# Mutating a minibinder against a Rhizobium/Agrobacterium peptidase-domain protein

The target is a peptidase S24/S26A/S26B/S26C domain-containing protein from the Rhizobium/Agrobacterium group. Its site spans strands, loops and helices, mixing hydrophobic and charged residues.

Target sequence: MTNLFPVPSTDKVFSNRFRIHPVEGDHMEPGLSERRDYVLLMPVQTYCCEGIYLFDLVPGGRGTLLRVQNILGGKVLLKSDNPAYSTERIMTRAEFEEVVLAYVVADIKVRDVMVLQQLCQDS

The starting binder, 66 residues with three helices: SPRRRDRYFEERRRRYGGMEIPDSEHELADGRVVDDAELAEEDPAAARAHFLDAIVRVIVAMERAR

In silico complex, binder last:
């Protein structure tokens, strides 16, 4: 009966579904680019593992993708991959939970959108 | 926080017109109709195939909106 994902409340059904989100901003360049890159997001409320996460660091602003590393003392380190940024921000798990939006499950780099568009024209 | 996360994705849904992978109905070999979550329990390989197809369709829709 239980699916692979937690059974959500009615108000949280959409938060447990995966989202396709365009890459916005260049904090994770060169690996993730605004041109045609997307990320497959899983909304989360807590830290679950090392990886790339989406954060709400500027209220009302765009989300920020940053790499997260586990560090000593039950804290995490948030970093940009892009060397143009000097972003290194240490958070407790409680601080992380206040600002985290999603975990990045996969990167999706579109190299040939025309082929994908043709595949979707099956009617 | 849960409130911030919900607010963020609600705003993005309005801006991009449905970033979510839509839930679908699937007819099993025994005639039952199940949703995506139930399909994942019943037939994980079919669920993966439908999920990947849905991802492609969402990306194409977003590319058209750019």

All structures and binding effects here are model predictions, not experimental results. Each variant is built on, and compared with, the best design so far, called the incumbent.

## R12L

The binder's Arg12 forms a salt bridge with target Glu24 but also lies against the like-charged Arg62. How does leucine compare?

Predicted affinity is essentially unchanged, and the incumbent stays. Leu12 packs on target His21, so new packing and relief from repulsion may offset the lost bridge.

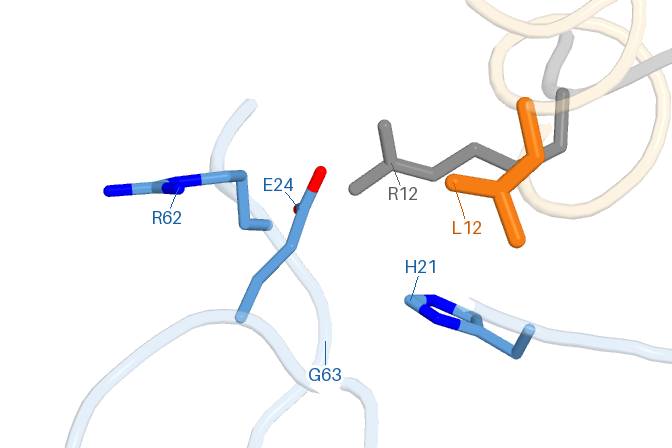
R12L near target His21, Glu24 and Arg62, with the old side chain gray, the new one orange and target residues blue. The close-ups each come from a single predicted structure, whose polar contacts are dashed; the text goes by what most predictions agree on, which may be fewer bonds.

## D6I/M19K/E20M

Asp6, in helix 1, has no steady target contact. In the following loop, Met19 hydrogen-bonds to target Ile20 through its backbone and packs on Ile20 and His21, while Glu20 pairs with target Arg19. What if all three change?

The variant is predicted to bind worse and has no reliable pose. Losing the loop's packing or charge pair could be responsible.

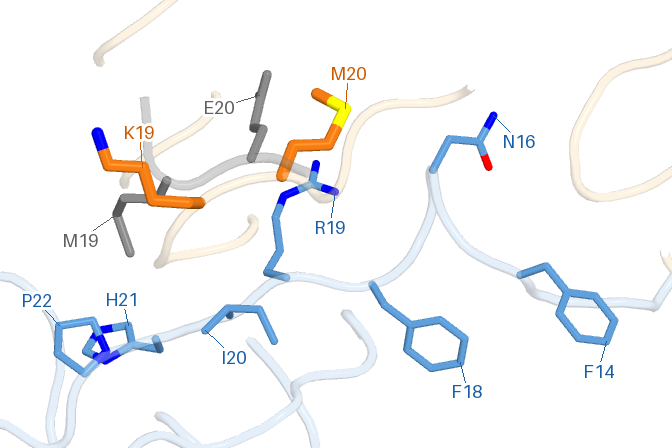
M19K and E20M near target Arg19, Ile20 and His21.

## A40V/I55E/M62F

Ala40, in helix 2, makes no lasting contact. In helix 3, Ile55 touches target Ile20 and Leu40, and Met62 touches Ile20, Pro22 and Tyr38. What does this combination do?

Predicted affinity falls sharply, and the model cannot place the binder confidently. Charge on a hydrophobic patch is a plausible cause, though the other mutations may contribute.

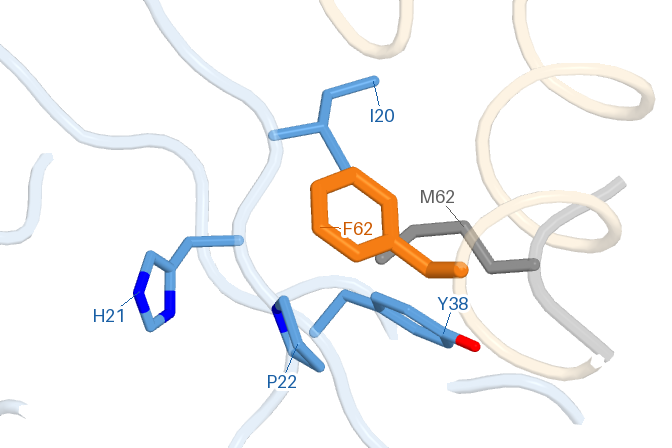
M62F near target Ile20, Pro22 and Tyr38.

## R64Y

Arg64, late in helix 3, only grazes target Gln117 and Gln121. Does an aromatic ring make a difference?

The prediction comes out about level, so the incumbent remains. Tyr64 rests on Gln117, a peripheral contact that apparently adds little.

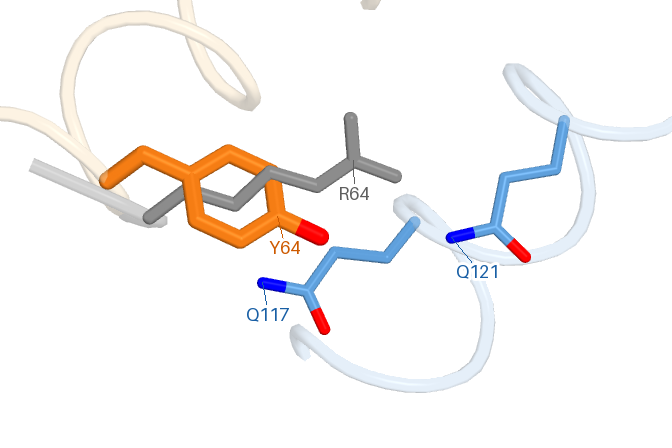
R64Y beside target Gln117 and Gln121.

## I59D

Ile59, in helix 3, sits against target Tyr38 and Ile108. How does aspartate fare here?

It is predicted to destabilize the complex, leaving the pose uncertain. A carboxylate would probably shed water here without finding a compensating partner.

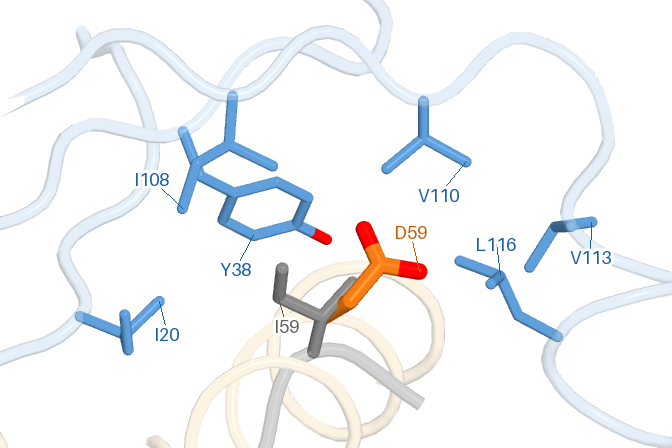
I59D laid onto the earlier design's pose, near target Tyr38, Ile108 and Val110.

## E41R

Glu41, in helix 2, has no consistent contact with the target. What follows from reversing its charge?

Predicted binding holds steady, and the mutation is not kept. Arg41 finds no partner either, which probably explains the indifference.

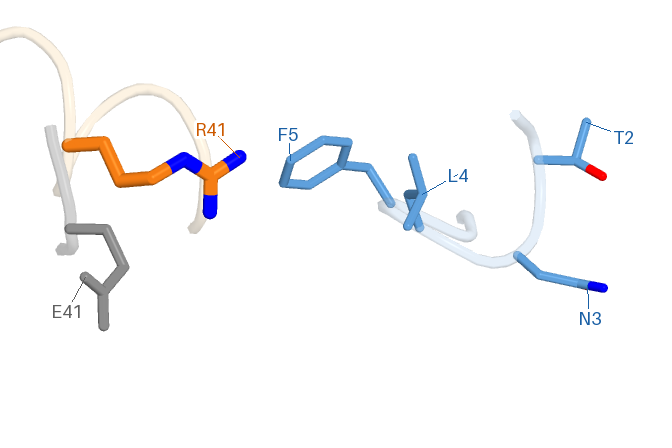
E41R with target Thr2, Asn3, Leu4 and Phe5.

## D6I

Asp6 has no steady partner on the target. What does isoleucine do on its own?

The variant comes out ahead in the prediction and becomes the incumbent. Ile6 makes no steady contact either, so the contacts leave the gain unexplained. The result does suggest that the loop mutations caused the setback in D6I/M19K/E20M.

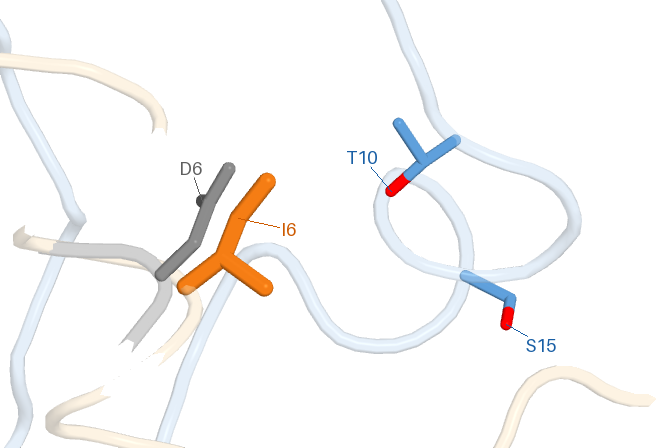
D6I with target Thr10 and Ser15.

## R5A/P22I/I59V

Arg5, in helix 1, lies on target Pro43, Gln45 and Leu101. The binder's loop residue Pro22 has no regular contact, and Ile59 touches target Tyr38, Ile108 and Val110. How do these three mutations fare together?

Predicted affinity rises, and all three are carried forward. Ala5 just brushes Leu101, while Val59 retains Tyr38 and Ile108. Ile22 packs on target Phe18 and Ile20 and forms a backbone hydrogen bond with Phe18. Unlike proline, it has an amide hydrogen to donate, which may help, but no single mutation can be credited.

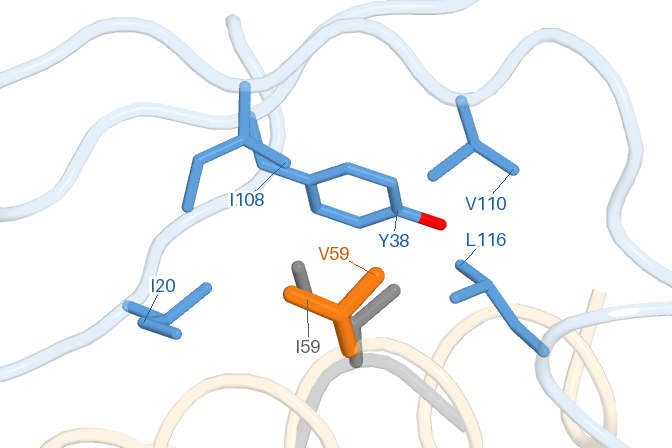
I59V near target Tyr38, Ile108 and Val110.

## I22L

Ile22 holds target Phe18 by both backbone and side chain, and touches Ile20. What happens with its isomer?

Leucine is predicted to bind worse. It loses steady contact, and the loop shifts so that binder Ile21 bonds to Phe18 instead. Isoleucine's β-branching may better support the extended backbone this pairing needs.

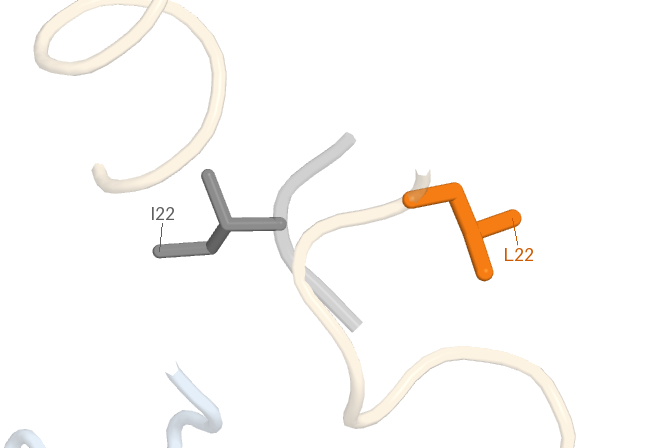
I22L, with the old binder laid onto the new pose and no target residue close enough to draw.

## E10K/Y16L/I55Q

In helix 1, Glu10 skims target Val13 and Tyr16 rests on target Pro22. Ile55 covers target Ile20 and Leu40. What comes of replacing all three?

The variant falls far behind in the prediction, with no dependable pose. As with I55E, a polar group at position 55 is a suspect, but neither mutation is tested alone, and losing Tyr16's ring could also matter.

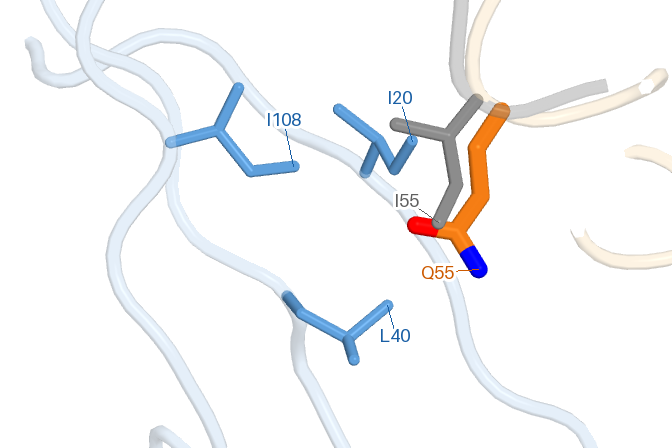
I55Q near target Ile20, Leu40 and Ile108.

## F51Q

Phe51, in helix 3, packs against target Phe18 and Leu40. How does glutamine compare?

It is predicted to bind much worse. Gln51 hardly reaches Phe18 and loses Leu40. A flexible polar side chain is probably a poor cover for these hydrophobic residues.

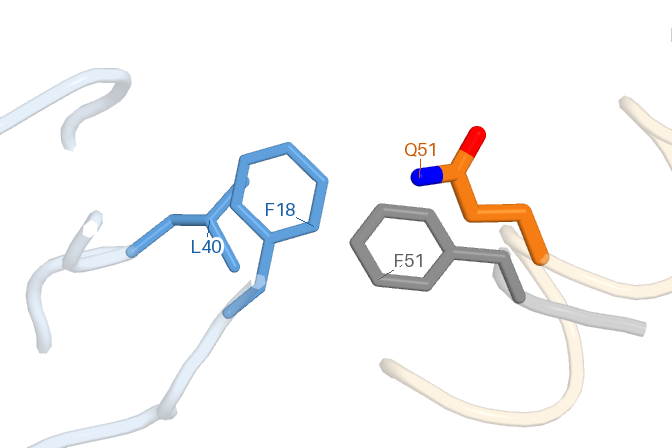
F51Q beside target Phe18 and Leu40.

## D23T

The binder's loop residue Asp23 lies against target Arg17 and forms a salt bridge with it. What does threonine change?

Predicted affinity falls. Thr23 makes only glancing contact with Arg17, and losing the charge pair is the likely reason.

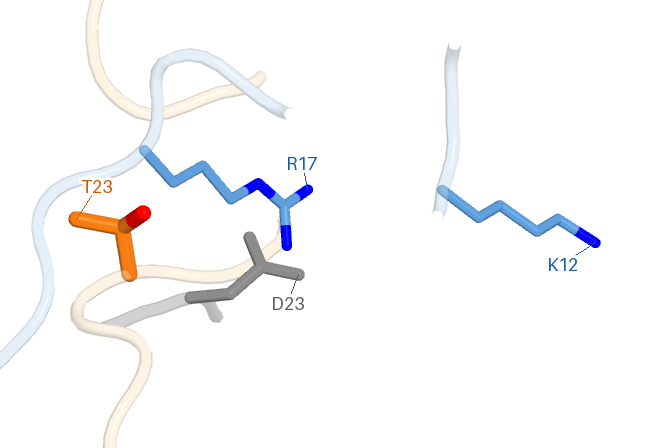
D23T with target Lys12 and Arg17.

## V58I

Val58, in helix 3, touches target Ile20. What does one more carbon do?

The mutation is predicted to stabilize the complex and joins the incumbent. Ile58 keeps the same partner, perhaps fitting it more snugly, and binder Ser24 now reaches target Arg17.

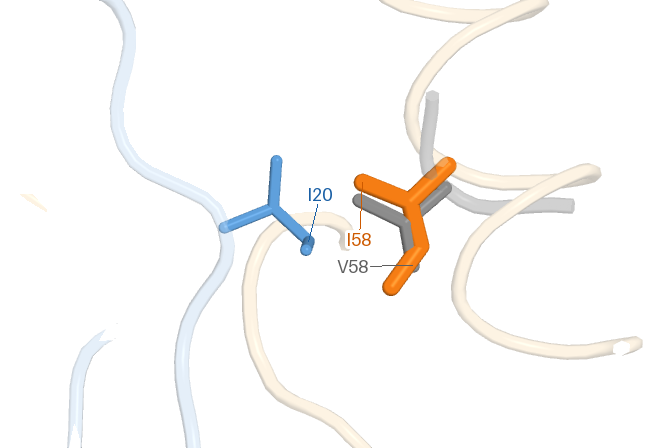
V58I beside target Ile20.

## D23E

In the present incumbent, Asp23 no longer holds a steady contact with the target. How does a longer acid fare?

This variant is predicted to bind better and is adopted. Glu23 forms a salt bridge with target Arg17, probably thanks to its extra reach. Together with D23T, this suggests that both charge and length count.

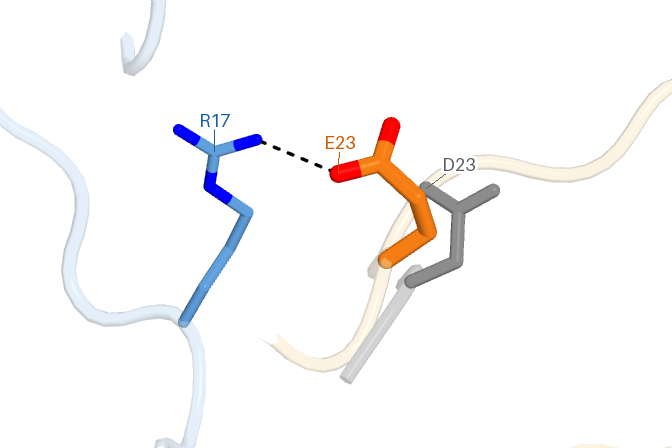
D23E beside target Arg17.

## F51L

Phe51 still lies on target Phe18 and Leu40. What if it becomes an aliphatic residue?

The variant comes out behind in the prediction. Leu51 has no steady target contact. With glutamine also unfavorable, hydrophobicity alone seems insufficient, and the ring's size and shape probably matter.

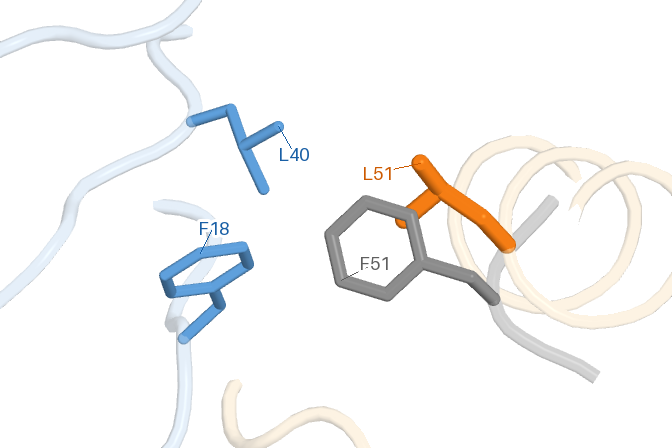
F51L beside target Phe18 and Leu40.

## R57V

Arg57, in helix 3, makes only marginal contact with target Cys120. What is the effect of valine?

It is predicted to destabilize the complex greatly. Val57 grazes Cys120 just as arginine does, so local contacts do not explain the drop. Elsewhere, binder Arg4 loses its bridge to target Glu98, and Val59 loses Ile108. Valine's low helix propensity may be unsettling the binder.

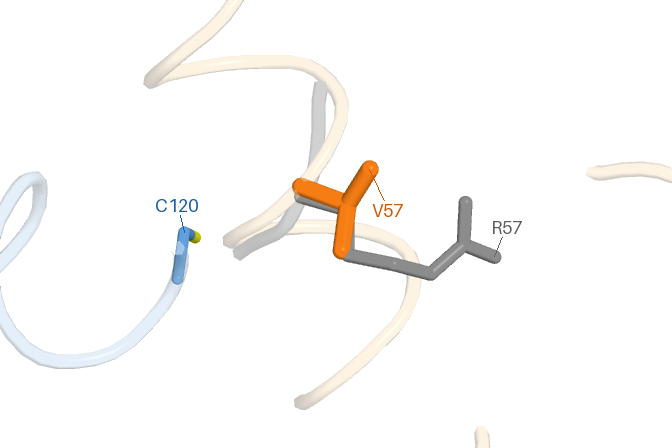
R57V beside target Cys120.

## S1L

The N-terminal Ser1 makes backbone hydrogen bonds with target Glu97 and Glu98 and packs on Glu98. How does leucine do at this end?

Predicted affinity drops, and the incumbent stands. Leu1 lies on target Lys12 instead, and the Arg4–Glu98 bridge disappears. The bulkier side chain may dislodge the terminus from its acidic site.

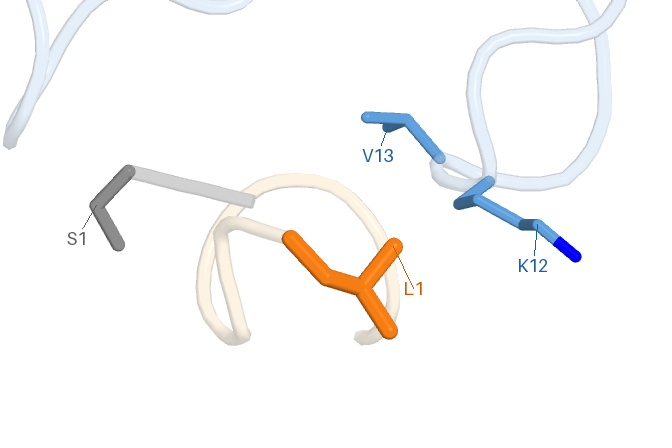
S1L near target Lys12 and Val13, with the old binder laid onto the new pose.

## The resulting design

The best design carries R5A/D6I/P22I/D23E/V58I/I59V. It has a confidently modelled interface, where Ala5 and Ile6 now touch target Phe14, and it is predicted to bind far better than the start.

Final sequence: SPRRAIRYFEERRRRYGGMEIIESEHELADGRVVDDAELAEEDPAAARAHFLDAIVRIVVAMERAR

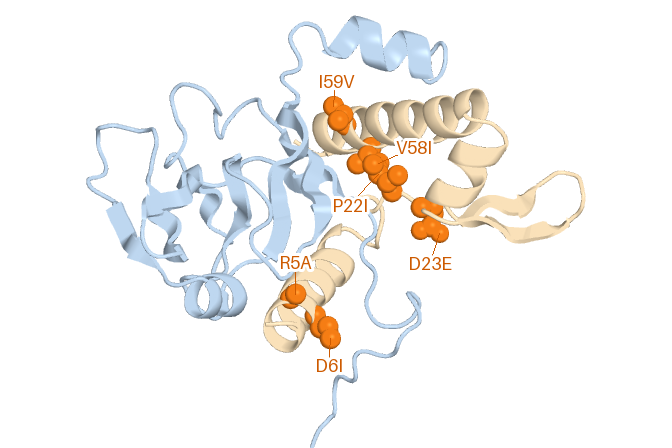
The whole final complex, with the target pale blue, the binder pale orange and side chains that differ from the start as orange spheres.

## What this target wants

The predictions favor a hydrophobic face on helix 3: phenylalanine at 51 against target Phe18 and Leu40, isoleucines at 55 and 58 against Ile20, and an aliphatic residue at 59 against Tyr38 and Ile108. Binder Val60 and Met62 extend this face, though neither is tested alone.

In the loop, they favor isoleucine at 22, pairing with the target's Phe18 backbone, and glutamate at 23, reaching Arg17. At the N-terminus, they favor serine over leucine beside target Glu97 and Glu98. Nearby, the binder's untested Arg4 pairs with Asp56 and Glu98, and its Tyr8 and Phe9 cover Leu101.

The changes to avoid, by these predictions, are polar or charged groups on the hydrophobic face, leucine at 22 or 51, threonine at 23 and valine at 57. Positions 12, 41 and 64 tolerate the mutations tried, without predicted gain.